# Designing a helical minibinder against a J domain

The target is a J domain-containing protein from a Spirochaetota bacterium, and the sequence shown may be just one domain of it.

Target sequence: MPHSFGGCILNENRIKEIAEAAKILGLPERATLQVIKDRYRELVKKWHPDSGSKNEKECREMIRKINKAYKIITDFINNYKYPLSGDAILDEEAYIQRRFGNDPIWS

The site spans two target helices and the intervening loop containing H48, P49, D50 and S51. It is rich in positive side chains (R41, K45, R60, R64, K68, K71), with aromatic and nonpolar surface at Y40, V44, I63 and Y70.

Starting binder: SKEDIISIAEYIGKTAAEIIKSLPSPEEAEEVADTVSSTLIEVVEKVAGGGDDDLDDAWDLLQELNQYLDDVLDENQ

Predicted structure:
Amino acid sequence: MPHSFGGCILNENRIKEIAEAAKILGLPERATLQVIKDRYRELVKKWHPDSGSKNEKECREMIRKINKAYKIITDFINNYKYPLSGDAILDEEAYIQRRFGNDPIWS
Amino acid sequence: SKEDIISIAEYIGKTAAEIIKSLPSPEEAEEVADTVSSTLIEVVEKVAGGGDDDLDDAWDLLQELNQYLDDVLDENQ
Repeated sequence: MPHSFGGCILNENRIKEIAEAAKILGLPERATLQVIKDRYRELVKKWHPDSGSKNEKECREMIRKINKAYKIITDFINNYKYPLSGDAILDEEAYIQRRFGNDPIWS
Repeated sequence: SKEDIISIAEYIGKTAAEIIKSLPSPEEAEEVADTVSSTLIEVVEKVAGGGDDDLDDAWDLLQELNQYLDDVLDENQ
């Protein structure tokens, strides 16, 4: 069943896929693109086999898992429809504030 | 850092060589080799440029290459 949120229409399977990818990458509930990129680079460096005693097969499998998770997240970002007019920006902010609030604990 | 980018690029190059050897089609092997080599050359050029934006671009190229190689593996399973 599709859900509309921000600039993207999502079904339940897609939401689960994005949430699982975010969990694999260890992302916070809200992240900028730069935070997502930084986390990806940290994980690739961590699982890079040149740095140690890790099993190369295990490292390869983990890097593939990380790469697939990152693609899921970046595909979501690349298909997000950002509001680019004053009316669209104001309308989206009002919707977000009513549904989620602007509680500082969430920033 | 430059060192991290170069180390990861070297690993990707070794991984790509293994993948290319495993490809049943010489035409596909040549295409993958061309893509990998041209991308790695661009990574080296970005590292040589040395600015923060250049190093950020190099990281993005390495990520794209990882995705490309994963796709090649998935298509040949």

This 77-residue minibinder meets the site with its helices 1 and 3. All structures and binding effects here are computed from models, not measured. Each candidate is built on, and compared with, the best design so far, called the template.

## 1. I8T + L73Q

I8T + L73Q is computed to be strongly unfavorable. In the template, binder I8 rests against target V44, K45 and H48, and binder L73 against target R64. Both changes make a greasy side chain polar, but the candidate cannot be placed reliably, so its contacts are unknown.

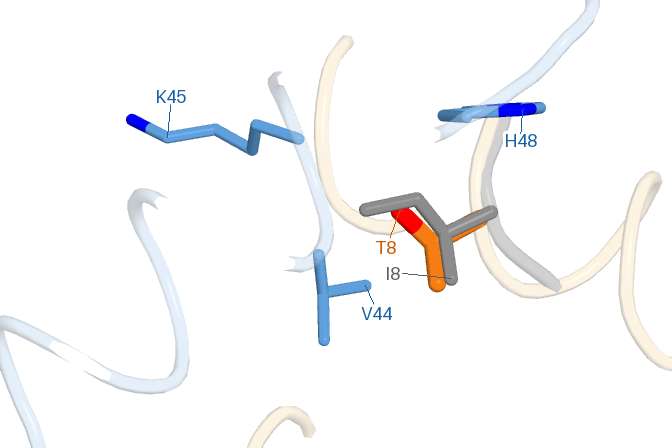
I8T overlaid on the earlier pose near target V44, K45 and H48, with the old side chain gray, the new one orange and target residues blue. The close-ups each come from a single predicted structure, whose polar contacts are dashed; the discussion ignores those that don't recur across predictions.

## 2. S7N + Y11H

With S7N + Y11H, predicted binding is greatly reduced. In helix 1, S7 makes a backbone hydrogen bond with target H48, while Y11 covers target H48, P49 and I63. Histidine may cover that patch less well, though the model finds no dependable arrangement to inspect.

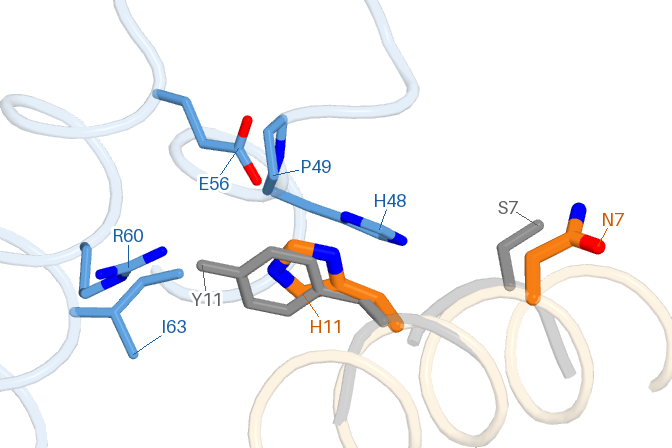
S7N + Y11H overlaid on the earlier pose near target H48, P49, E56, R60 and I63.

## 3. E18K + D60E

E18K + D60E underperforms badly in silico. Binder E18 forms a salt bridge with target R60, and binder D60 with target K37 and R41. Lysine facing arginine could be repulsive, but the candidate's placement is too uncertain to tell.

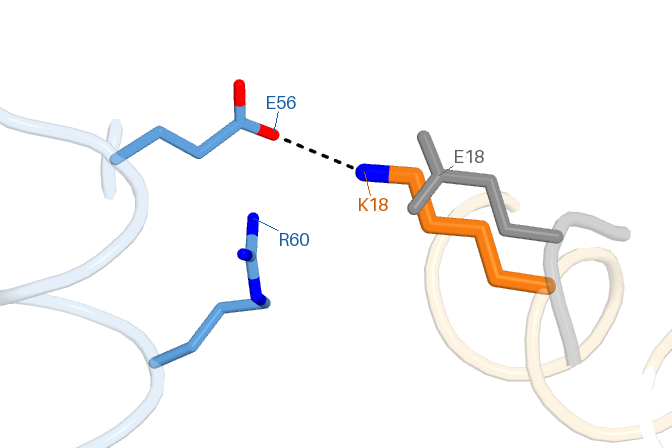
E18K with target E56 and R60.

## 4. K14R + L73E

Predicted binding is greatly improved by K14R + L73E. In helix 1, K14 has no lasting contact, whereas R14 hydrogen-bonds to the target's P49 backbone and touches S51. In helix 3, E73 retains leucine's contact with target R64 and adds salt bridges to R60 and R64. Binder Y11, T15 and D70 also gain contacts with target R60. Either change could drive the gain, and both enter the template.

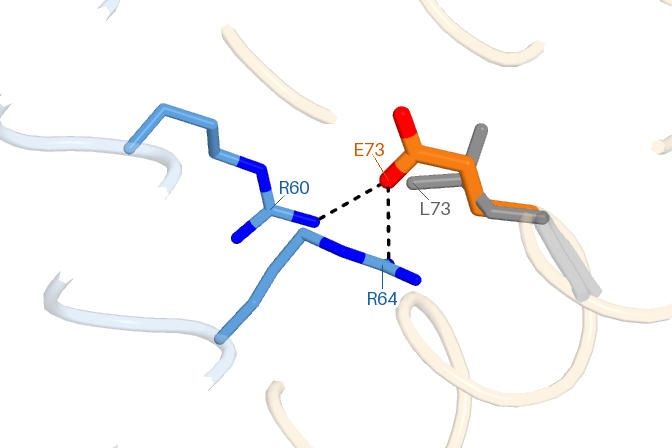
L73E with target R60 and R64.

## 5. D70E + D74M

D70E + D74M is computed to be highly unfavorable. Binder D70 pairs with target R60 and R64 and hydrogen-bonds to N67; the longer glutamate merely leans on target K68. Methionine abandons D74's salt bridges to target R64 and K68. Losing so much charge pairing probably explains the result.

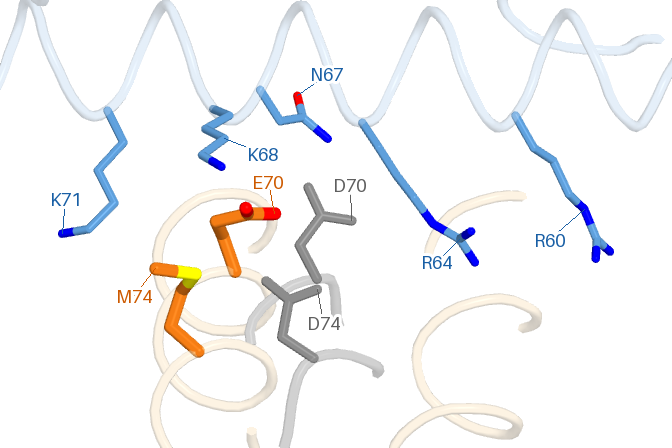
D70E + D74M with target R60, R64, N67, K68 and K71.

## 6. D60T + Q63L

For D60T + Q63L, predicted binding is sharply reduced. Threonine gives up the salt bridges to target K37 and R41. Binder Q63 touches target Y40 and Y70, but leucine reaches only Y40. Both positions lose contacts, so their costs cannot be separated.

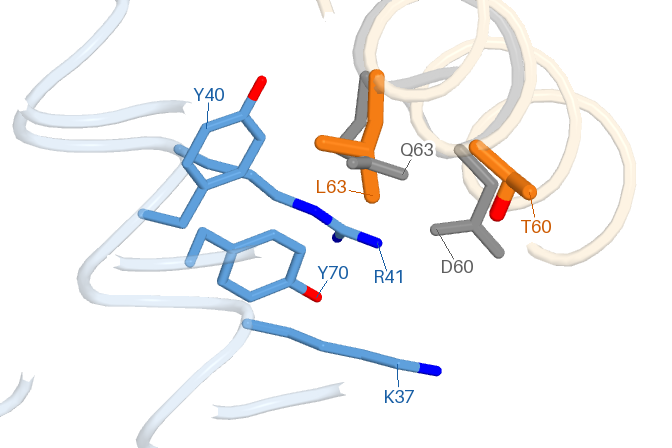
D60T + Q63L with target K37, Y40, R41 and Y70.

## 7. N66M

N66M outperforms the template in silico and is carried forward. Methionine still lies against target N67 but loses asparagine's hydrogen bond to target Y40, and binder D70 loses bonds to target R60 and N67. Binder D56 gains a salt bridge to target K37. These contacts do not readily explain the gain; a flexible, helix-favoring nonpolar residue may simply suit this spot.

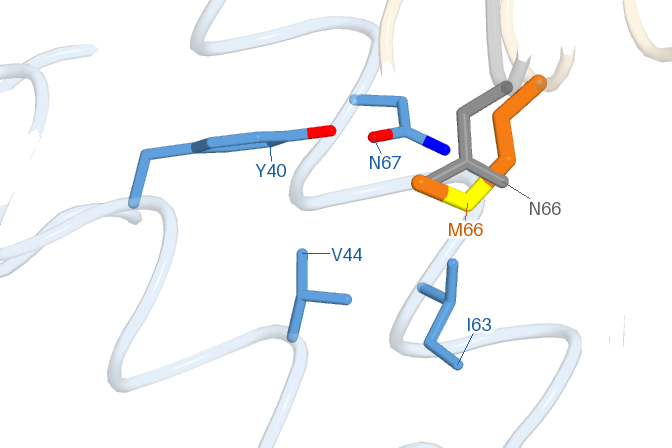
N66M with target Y40, V44, I63 and N67.

## 8. R14F + D56E

R14F + D56E greatly reduces predicted binding. Binder R14 contacts target P49 and S51 and, in this template, pairs with target E56; phenylalanine keeps none of this. The binder's new glutamate preserves the salt bridges to target K37 and R41, making the lost arginine the likelier cause.

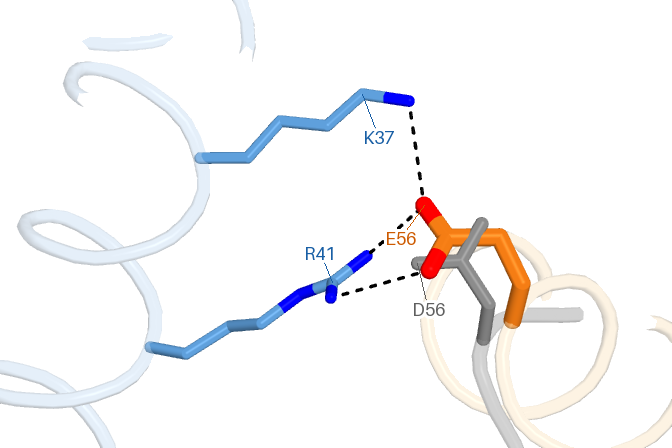
D56E with target K37 and R41.

## 9. D60R + D70L

D60R + D70L underperforms by a wide margin in silico. The new arginine cannot replace aspartate's salt bridge to target R41. Leucine still touches target R64 but cannot pair with its charge. Making the binder more positive opposite a basic surface plausibly hurts.

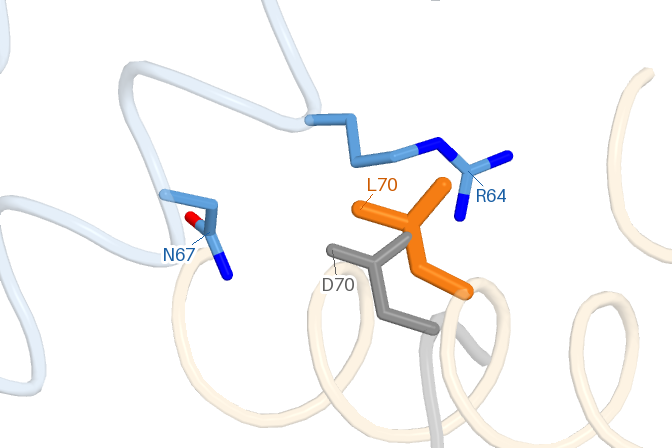
D70L with target R64 and N67.

## 10. D60F + Q63F

D60F + Q63F is computed to be favorable and becomes the template. Binder F63 keeps glutamine's contacts with target Y40 and Y70 and extends to N67 and K71, as a broad ring can. Binder F60 forfeits the salt bridge to target R41 and finds no regular partner. The contacts point to F63, although the changes are not tested separately.

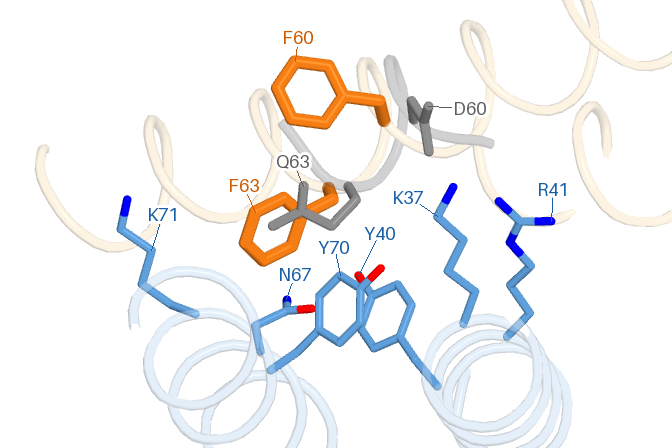
D60F + Q63F with target K37, Y40, R41, N67, Y70 and K71.

## 11. W59E + F63L

Predicted binding is much reduced with W59E + F63L. In helix 3, W59 lies across target R41 and V44; glutamate offers only a salt bridge to R41. Binder L63 touches target Y40, R41 and V44, leaving N67, Y70 and K71. The new ion pair apparently cannot offset losing two aromatic side chains.

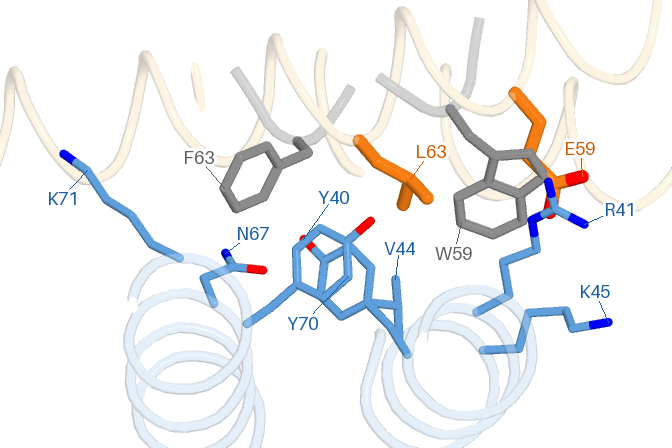
W59E + F63L with target Y40, R41, V44, K45, N67, Y70 and K71.

## 12. K21A

K21A leaves predicted binding essentially unchanged, and the template keeps its lysine. Neither side chain makes sustained contact with the target, consistent with a position outside the interface.

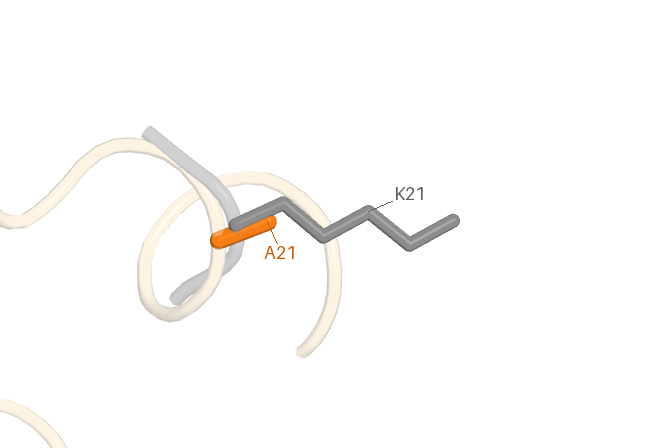
K21A, with no target residue close enough to draw.

## 13. I8V + F63E

I8V + F63E is computed to be unfavorable. Valine, one carbon shorter, retains target V44 and H48 but loses K45. Binder E63 touches target Y40 and pairs with R41, giving up the ring's other three contacts. Reduced surface coverage at either position could be responsible.

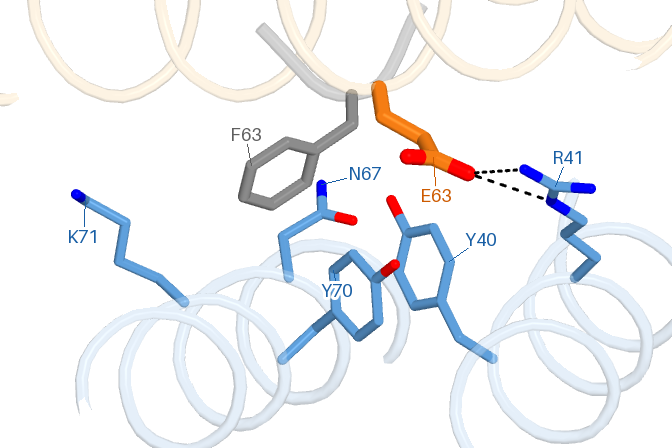
F63E with target Y40, R41, N67, Y70 and K71.

## 14. I8L + F63L

I8L + F63L heavily underperforms the template in silico. Binder L8 misses target K45, and binder L63 reaches only target Y40 and V44. Binder R14 also loses its hydrogen bond to target P49. Both positions remain hydrophobic, suggesting that shape matters too.

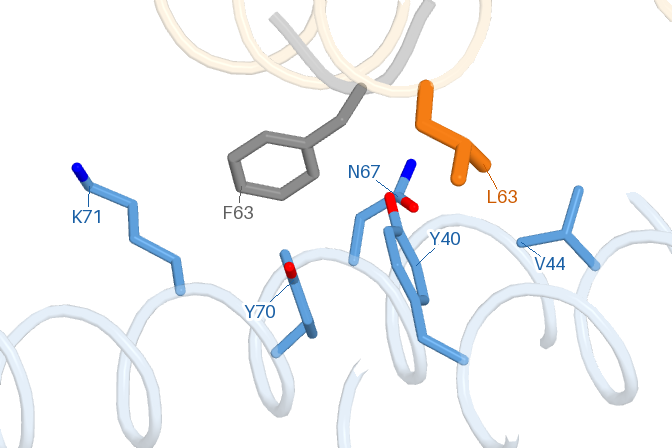
F63L with target Y40, V44, N67, Y70 and K71.

## 15. I8S + E18Q

With I8S + E18Q, predicted binding is markedly reduced. Small, polar serine only grazes target V44 and H48 and loses K45. Glutamine removes binder E18's close approach to the like-charged target E56, but also its salt bridge to target R60. Any relief from repulsion seems outweighed.

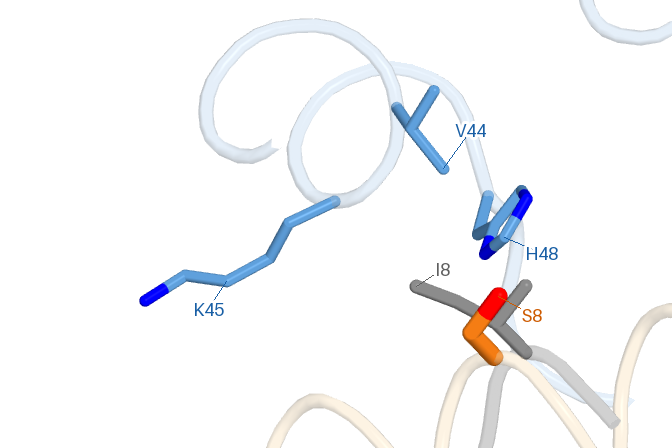
I8S with target V44, K45 and H48.

## 16. D4E + S7Y

D4E + S7Y underperforms in silico. Binder E4 preserves aspartate's contact and salt bridge with target K45. Tyrosine loses serine's hydrogen bond to target H48 and just brushes that residue, while binder Y11 loses its H48 contact. Bulk at position 7 is the likelier problem.

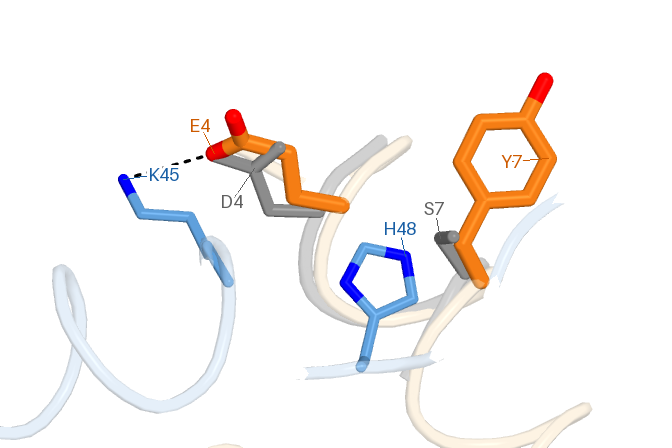
D4E + S7Y with target K45 and H48.

## 17. F63I + D70N

F63I + D70N is computed to be very unfavorable. Isoleucine holds target Y40 and Y70 but not N67 or K71. Asparagine resembles aspartate without the charge, and the salt bridge to target R64 disappears. Both losses may contribute, despite a new salt bridge between binder D74 and target K68.

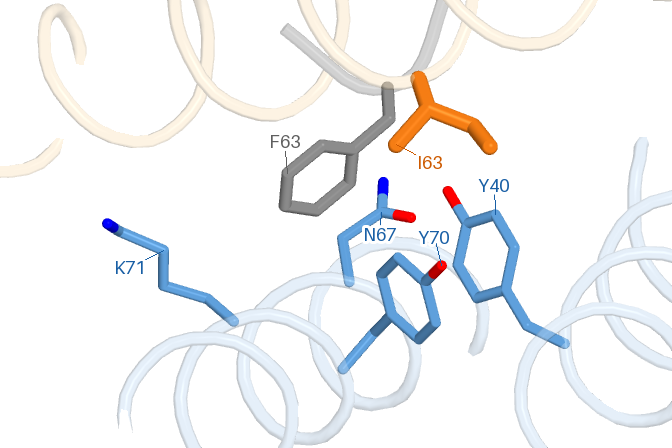
F63I with target Y40, N67, Y70 and K71.

## 18. D4N + E73R

D4N + E73R reduces predicted binding substantially. Binder N4 still touches target K45 but loses the salt bridge. Binder R73 puts positive charge beside target R60 and R64, where glutamate paired with both, and binder D70 loses its bridge to R64. Repulsion and lost ion pairs are the probable causes.

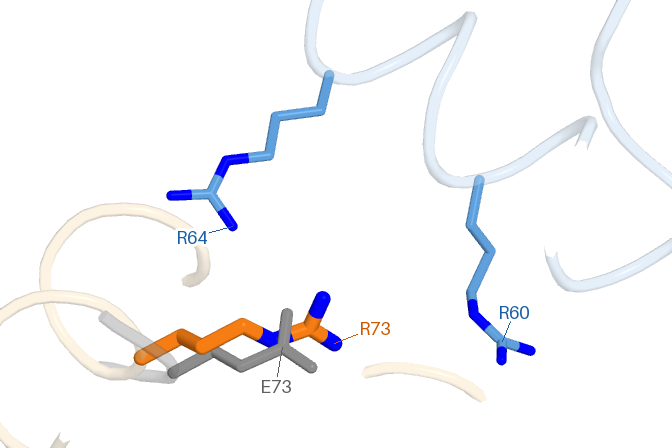
E73R with target R60 and R64.

## The final design

The best design is candidate 10, carrying K14R + D60F + Q63F + N66M + L73E. Its modelled interface is confident, and its predicted binding is greatly improved over the start.

Final binder: SKEDIISIAEYIGRTAAEIIKSLPSPEEAEEVADTVSSTLIEVVEKVAGGGDDDLDDAWFLLFELMQYLDDVEDENQ

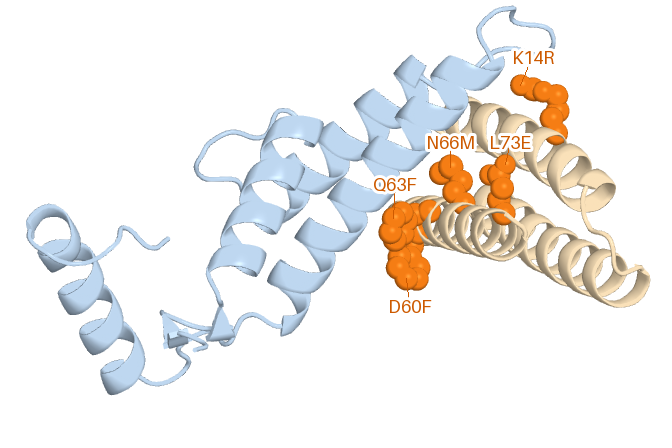
The final complex, with the target pale blue, the binder pale orange and side chains that differ from the start as orange spheres.

## What this target wants from a binder

On helix 1, the predictions favor isoleucine at 8 against target V44, K45 and H48, with a small serine at 7 and tyrosine at 11 beside target H48. Arginine at 14 reaches the target's loop and E56, while acids at 4 and 18 pair with target K45 and R60.

On helix 3, they favor aromatic rings at 59, over target R41 and V44, and at 63, across target Y40, N67, Y70 and K71, with methionine at 66. Acids at 70, 73 and 74 meet target R64, with 73 also reaching R60, and an acid at 56 meets target R41. The salt bridge from binder position 60 appears dispensable when 63 is phenylalanine.

The predictions argue against positive charge facing the target's arginines, neutralizing the acids near target R64, adding bulk at 7, and replacing I8 or F63, even with other hydrophobic residues. Most changes come in pairs, so these preferences are largely inferred; only the computed benefit of N66M and the indifference to K21A are isolated.